# A helical minibinder against a CHRD domain-containing protein

The binder covers a surface of short strands and loops on its target, a CHRD domain-containing protein from Pseudomonadota. The strands present hydrophobic side chains mixed with histidines, while the surrounding loops are rich in proline and glycine.

Target sequence: MKVNRRGVTAMMLAAGLASGIGIAQAKTVRLSATLHPVAGTMSHGSGMMHGTFNTVTRRVTWDVTYSHLSSKVIMAHFHGPISKPGQNGPVQVWLTKAPPHPMAAGPIRGSAVLTPMQAKELMGGHWYVMIHTVMHKPGELRGRVHAG

Starting binder, 93 residues: DERFEFYILVLEATFAMVEIMIQQNGTRRDRRRIRRLKREFERFLRRLRRTRDRRRRRRLVERFIRRLKRRLPRRTSSFLRLAEESLDAYFDQ

A model of the two together, with the target as the first chain:
């Protein structure tokens, strides 16, 4: 399976009909994050997250790629909300399989349905991706999630 | 055995995230508390490794997580949730 970088990036519109009944227009928003070493860590790693967010279903998707990590991945998350660069925020979504599988080697890909508050925070640019590794357990790579 | 060792890594990463959160957003009291809890965490891990019975291991982890929840700011709870939600996968038979 592939999460297409050119995938569902098109805005989809659903027309509302009839007075007194509104039909929300479905919108699939592209998400991206460029992952860089956490400040103060000695890492040559880099990475990228591509995903989508559906404004009607509140389903988020993600596909995280990376290279040159210092050590094995333990887990990865969406974190937030934050208001300033470099802040750390609470865990919001588990990007590796949950519960973590002992042999969770493989792509960091998945989807989840967000709460309304989570959706607001994600769409507002207040979340970031973090990859945690054996050498850098509090985090090795991070990047702010951009919507749109 | 590999499963247990991986869970130890999850616990260590969880505690490290809590430490960073406290360093950035905690009071002087919180920082003193986390230093003491770090020593307790290290002792807890040693006890956990020496305990062979899976049910006893599960209880040890549950008790330590409850201790952290009681002593640390509520904002740290989200980091602990991962370790808690994984208990069945790592310790149920």
């Amino acid at each position: 399976m592939k999460v297409n970088r050119r995938g569902v990036t098109a805005m989809m519109l659903a027309a509302g009909l009839a007075s007194g009944i509104g039909i929300a227009q479905a919108k699939t928003v592209r998400l991206s994050a460029t992952l860089h070493p956490v400040a103060g860590t000695m890492s040559h790693g880099s990475g990228m997250m591509h995903g989508t967010f559906n404004t009607v279903t509140r389903r988020v998707t993600w596909d995280v790629t990376y290279s040159h990590l210092s050590s094995k991945v333990i887990m990865a998350h969406f974190h937030g909300p934050i208001s300033k660069p470099g802040q750390n925020g609470p865990v919001q979504v588990w990007l590796t399989k949950a519960p973590p599988h002992p042999m969770a080697a493989g792509p960091i890909r998945g989807s989840a349905v967000l709460t309304p508050m989570q959706a607001k925070e994600l769409m507002g640019g207040h979340w970031y991706v973090m990859i945690h590794t054996v050498m850098h357990k509090p985090g090795e790579l991070r990047g702010r999630v951009h919507a749109g | 055995d590999e499963r247990f060792e991986f869970y130890i890594l999850v616990l260590e990463a969880t505690f490290a995230m809590v430490e960073i959160m406290i360093q950035q957003n905690g009071t002087r009291r919180d920082r003193r508390r986390i230093r003491r809890l770090k020593r307790e965490f290290e002792r807890f891990l040693r006890r956990l490794r020496r305990t062979r019975d899976r049910r006893r291991r599960r209880r040890l982890v549950e008790r330590f997580i409850r201790r952290l929840k009681r002593r640390l700011p509520r904002r740290t709870s989200s980091f602990l949730r991962l370790a808690e939600e994984s208990l069945d996968a790592y310790f149920d038979q």

The binder lays helices 1 and 4 against this surface. Each step tests one or two mutations on the baseline, the most favorable design up to that point. All structures here are models, so every effect on binding is a prediction rather than a measurement.

## Step 1: L45V+S86A

L45V+S86A leaves computed binding about the same. Binder position 45, in helix 2, makes no lasting contact with the target as either leucine or valine. In helix 4, Ser86 only grazes the target's Trp94 and Pro99, whereas alanine settles against Pro99. A methyl group suits a proline ring, but the pair brings no net benefit and is not kept.

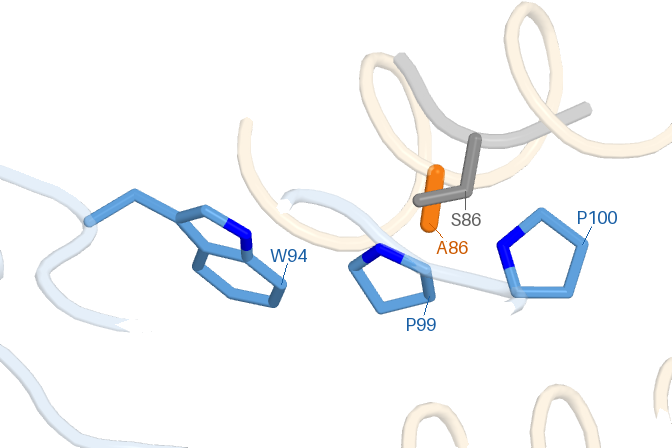
S86A near the target's Trp94, Pro99 and Pro100, with the old side chain in gray, the new one in orange and target residues in blue. Here and below, any dashes link polar atoms that lie close in one sampled model; the discussion ignores those that don't recur across predictions.

## Step 2: Q24L

With Q24L, predicted affinity falls sharply. The binder's Gln24, in helix 1, rests against the target's Asn88 and hydrogen-bonds to both its backbone and its side chain. Leucine has no polar group to make those bonds and hardly reaches the residue. Binder Met21 also loses contact with target Gly89, suggesting that the glutamine helps hold this part of the helix against the loop.

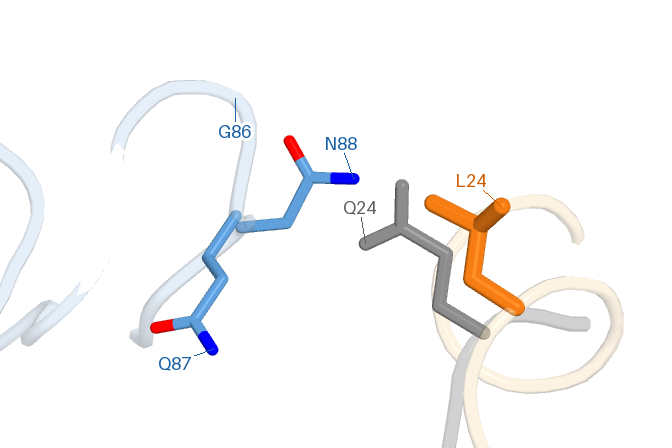
Q24L beside the target's Gly86, Gln87 and Asn88.

## Step 3: Q24M

The modelled interaction gets weaker with Q24M. Methionine is unbranched and flexible like glutamine, but it only brushes the target's Gly86 and Asn88 and replaces none of the hydrogen bonds. Binder Ser78 also loses its bond to the backbone of target Val91. The penalty is smaller than with leucine, yet a similar shape appears insufficient without the amide.

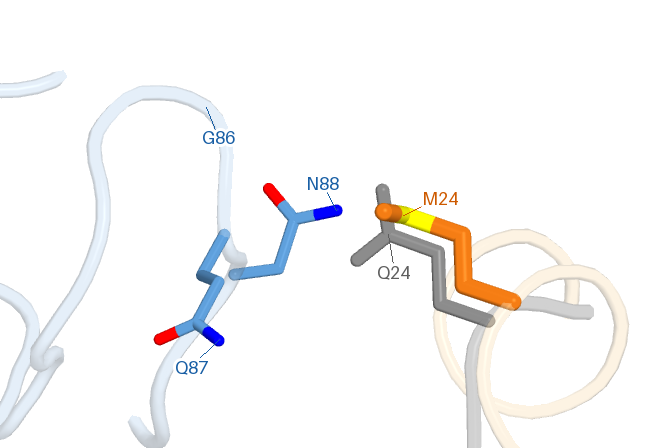
Q24M with target residues Gly86, Gln87 and Asn88.

## Step 4: Q24T+N25L

Q24T+N25L sends computed binding down steeply. Threonine is polar but probably too short to reach glutamine's partners, and the hydrogen bonds to target Asn88 disappear. Binder position 25 merely skims Asn88 before and after. The lost bonds are the likely cause, although a contribution from N25L cannot be excluded.

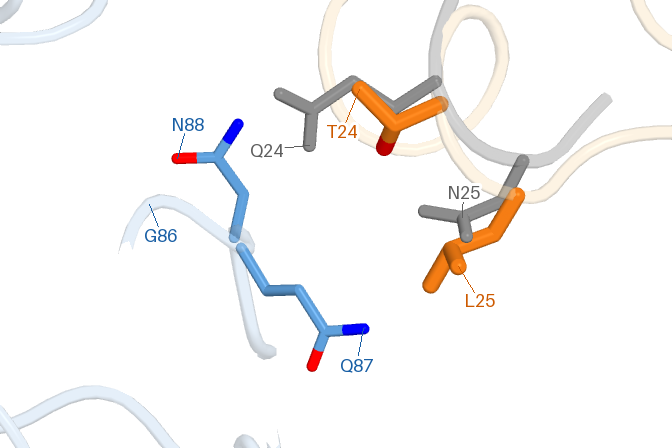
Q24T+N25L next to the target loop of Gly86, Gln87 and Asn88.

## Step 5: F6K

Predicted affinity falls with F6K. Near the start of helix 1, the binder's Phe6 lies against the target's Ile74, Pro100 and Pro102, bridging a strand and a loop. Lysine keeps only the Pro102 contact. A slender, charged side chain seems a poor substitute for a broad aromatic ring on this nonpolar patch.

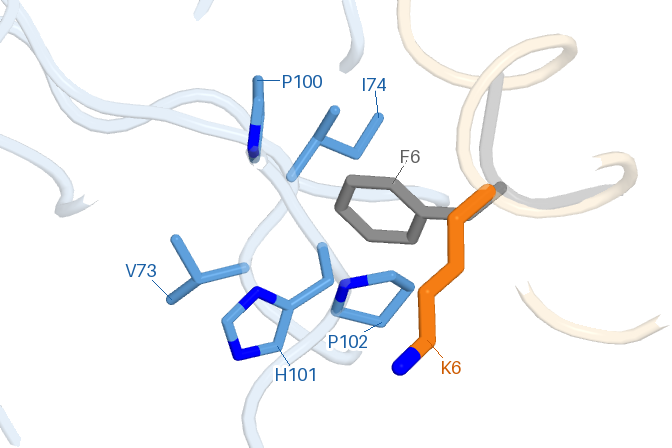
F6K among the target's Val73, Ile74, Pro100, His101 and Pro102.

## Step 6: R3E

R3E makes no appreciable difference to the modelled interaction. The binder's Arg3 has no persistent target contact, and glutamate only grazes target Pro102. The position tolerates a charge reversal, as might be expected at the rim of an interface. The baseline remains the starting design.

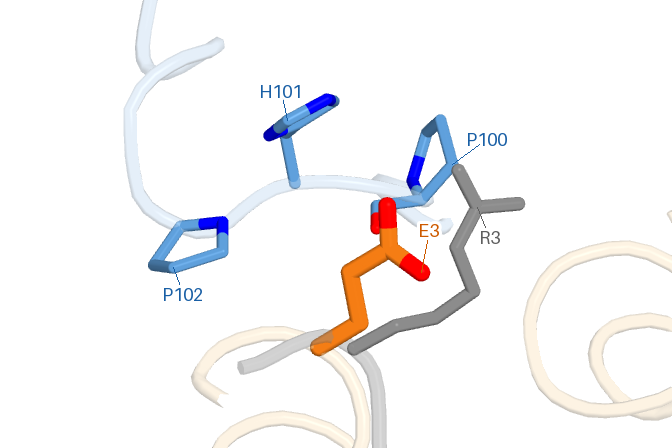
R3E near target residues Pro100, His101 and Pro102.

## Step 7: A13G+L82V

Computed binding holds roughly steady with A13G+L82V. Removing the methyl group of binder Ala13 loosens its contact with target Lys137. In helix 4, valine preserves Leu82's contact with target Trp94 and adds Val91, while binder Glu85 gains a hydrogen bond to Trp94. The smaller residues may each be tolerated, or their effects may cancel. Neither is carried forward.

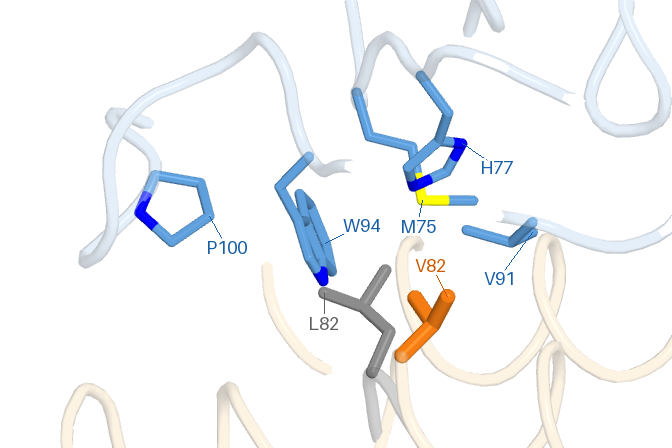
L82V facing the target's Met75, His77, Val91 and Trp94.

## Step 8: R3F+T14R

R3F+T14R makes the modelled interaction much weaker. Both new side chains add contact: Phe3 meets the target's His101 and Pro102, and Arg14 lies against Met75 and Trp94, where threonine had only brushed Met75. However, binder Leu9 leaves target Val134, and binder Met17 leaves His77. Placing a large, charged arginine against hydrophobic residues may be costly and may shift helix 1, but the two mutations cannot be judged separately.

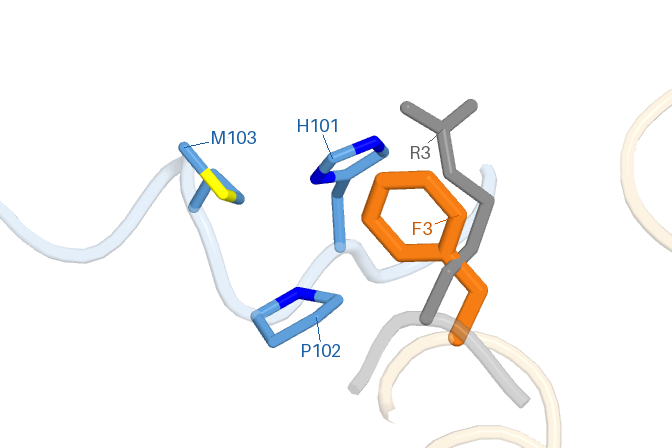
R3F alongside the target's His101, Pro102 and Met103.

## Step 9: M17E+I20V

M17E+I20V makes the modelled interaction stronger. The binder's Met17, in helix 1, rested against the target's His77 and His132. Glutamate stays against His132 and forms a hydrogen bond to His79, while the smaller Val20 retains isoleucine's contact with target Pro138. Binder Ala13 also gains contact with Ile74 and Met75, although Gln24 gives up its bond to the Asn88 side chain.

A carboxylate can accept hydrogen bonds from histidines, which makes Glu17 a plausible source of the gain, though it is not tested alone. Both mutations enter the baseline.

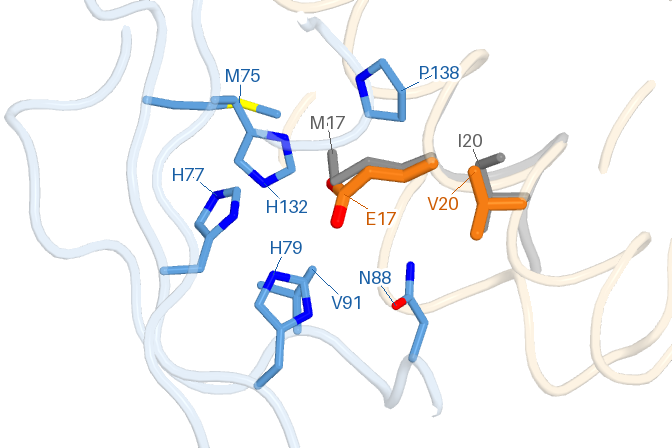
M17E+I20V with the target's His77, His79, His132 and Pro138.

## Step 10: A13Q+L82F

Predicted affinity falls a long way with A13Q+L82F. Binder Ala13 sits against the target's Ile74, Met75 and Lys137, and the longer glutamine trades Ile74 for His132. Phe82 touches Val91 and Trp94, just as leucine did. Meanwhile, binder Glu17 loses its hydrogen bond to target His79. Extra bulk at either position could be displacing the helices enough to break that bond.

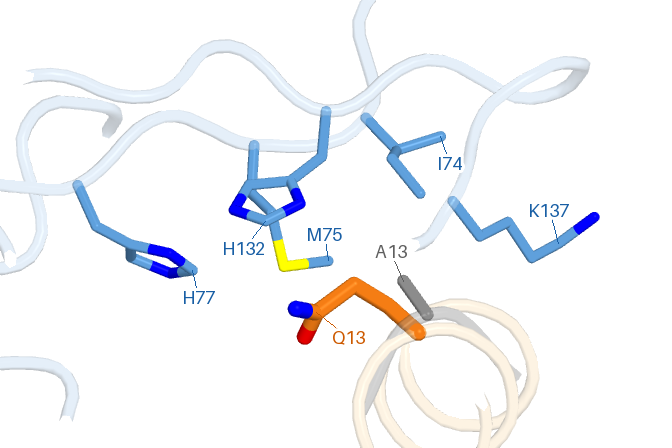
A13Q among target residues Ile74, Met75, His132 and Lys137.

## Step 11: E17R+F79L

With E17R+F79L, computed binding goes down substantially. Arg17 exchanges glutamate's bond to target His79 for bonds to Asn88 and Tyr128, and brings its positive charge close to the target's Arg142. Binder Gln24 loses its backbone bonds to Gly86 and Asn88, bonding to the Asn88 side chain instead. In helix 4, Leu79 keeps phenylalanine's contact with target Val91 but not with Pro90. Charge repulsion, the altered loop bonds and the missing ring may all contribute.

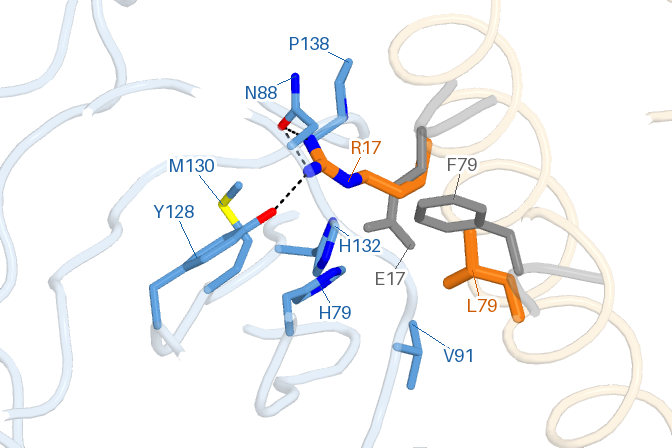
E17R+F79L with the target's His79, Asn88, Val91, Tyr128 and His132.

## Step 12: A89V

A89V leaves predicted affinity essentially unchanged. Binder Ala89, late in helix 4, has no stable target contact in this baseline, and valine reaches target Pro99. As in step 1, added nonpolar contact with this proline brings no evident reward, and the mutation is dropped.

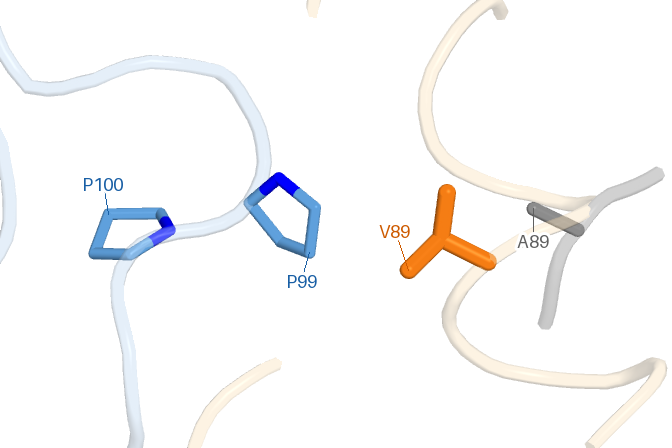
A89V beside the target's Pro99 and Pro100.

## Step 13: E12W+Q24E

Computed binding goes down with E12W+Q24E. Trp12 lies against target Lys137, as glutamate did, but removes a negative charge from beside that lysine. Glu24 bonds to the side chain of target Asn88 and loses glutamine's bonds to the Gly86 and Asn88 backbone. Unlike an amide, a carboxylate cannot donate a hydrogen bond to a backbone carbonyl, which may explain the switch. Either mutation could account for the decline.

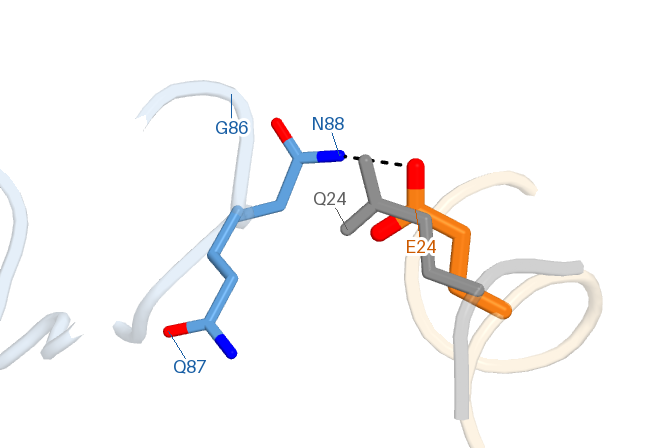
Q24E at the target's Gly86, Gln87 and Asn88.

## Step 14: R3E

On the baseline containing M17E+I20V, R3E makes predicted affinity rise. Neither arginine nor glutamate at this binder position holds a lasting target contact. Elsewhere, binder Leu9 regains target Val134, while Phe79 and Tyr90 lose Pro90 and Pro99, respectively.

These contacts do not explain the gain. An acidic residue near a helix's N-terminus can stabilize it, but the same mutation was neutral in step 6, so any benefit seems to depend on context. R3E joins the baseline.

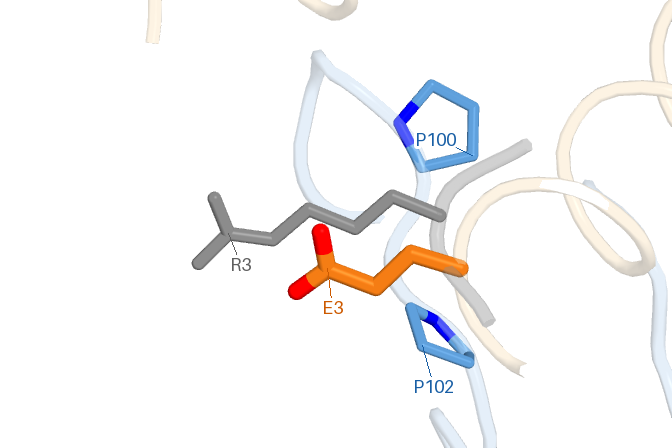
R3E with target residues Pro100 and Pro102.

## Step 15: F6M+L82F

F6M+L82F yields a weaker modelled interaction. Binder Phe6 touches the target's Ile74, Pro100, His101 and Pro102, and methionine abandons them all for Met103. Phe82 keeps Val91 and Trp94 but trades leucine's contact with His77 for Val93. The loss of the ring at position 6 echoes step 5, although L82F also appeared in an unfavorable pair and may share the responsibility.

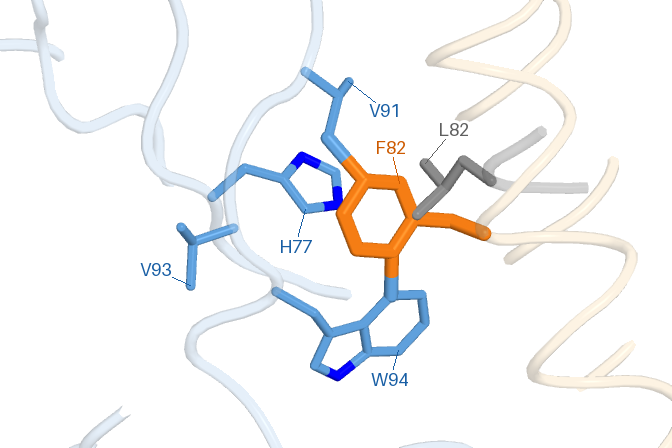
L82F facing the target's His77, Val91, Val93 and Trp94.

## Step 16: L9M+Q24H

Computed binding goes down markedly with L9M+Q24H. Met9 preserves leucine's contacts with the target's Ile74 and Val134. His24, however, makes only glancing contact with target Asn88 and lacks glutamine's bond to its backbone. Histidine can form hydrogen bonds, but its shorter, stiffer side chain probably cannot place them here. That makes Q24H the likelier cause, though it is not isolated.

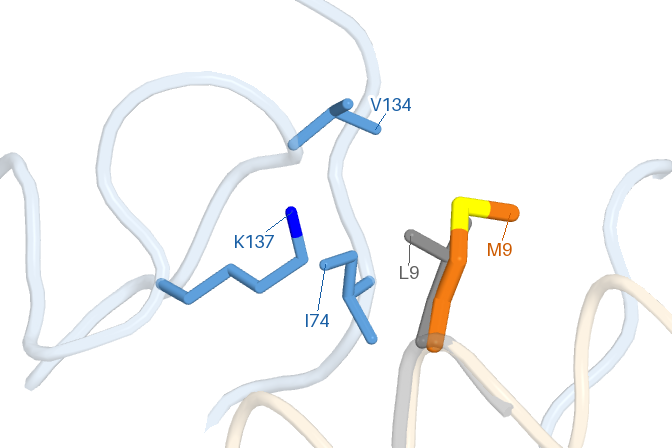
L9M near the target's Ile74, Val134 and Lys137.

## Step 17: E2Y+Q24L

The modelled interaction gets far weaker with E2Y+Q24L. Binder Glu2 rests on target Pro102, which tyrosine only skims. Leu24 does lie against target Asn88 this time, but the backbone hydrogen bond is gone, and binder Met21 again leaves Gly89. Q24L alone caused a large drop in step 2, so it could explain this one, leaving the effect of E2Y unclear.

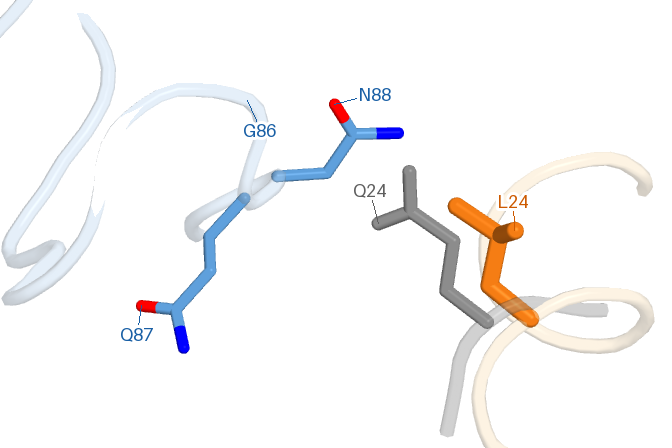
Q24L against the target loop of Gly86, Gln87 and Asn88.

## The resulting design: R3E+M17E+I20V

The best design overall is the baseline from step 14. Its predicted affinity is far higher than that of the starting binder, and its interface is modelled with confidence.

Final sequence: DEEFEFYILVLEATFAEVEVMIQQNGTRRDRRRIRRLKREFERFLRRLRRTRDRRRRRRLVERFIRRLKRRLPRRTSSFLRLAEESLDAYFDQ

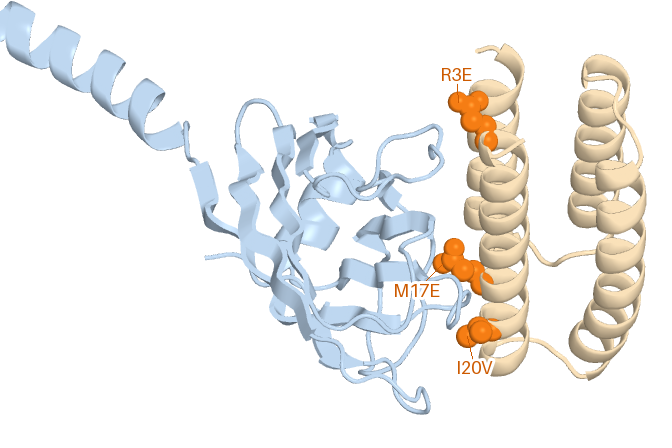
The whole final complex, with the target in pale blue, the binder in pale orange and the side chains that differ from the start as orange spheres.

## What this target wants from a binder

The predictions most clearly favor glutamine at binder position 24, hydrogen-bonded to the backbone of target Asn88. Every design that replaces it fares worse, whether the substitute is nonpolar, short, acidic or a histidine. They also favor phenylalanine at position 6, spanning the target's Ile74 and the loop from Pro100 to Pro102.

Between these anchors, the favored combination is Glu17, which bonds to the target's His79 and His132 in the final model, and Val20 against Pro138. Leu9 and the small Ala13 cover Ile74 and its surroundings. In helix 4, Ser78 bonds to the backbone of target Val91, Phe79 lies against that valine, and the aliphatic Leu82 meets His77, Val91 and Trp94. Glutamate at position 3 helps on the M17E+I20V background, without direct contact.

The models argue against losing the amide at position 24 or the ring at position 6. More tentatively, since the evidence comes from paired mutations, they discourage arginine at 14 or 17 and added bulk at 13 or 82. Extra nonpolar contact with target Pro99 offers no predicted advantage.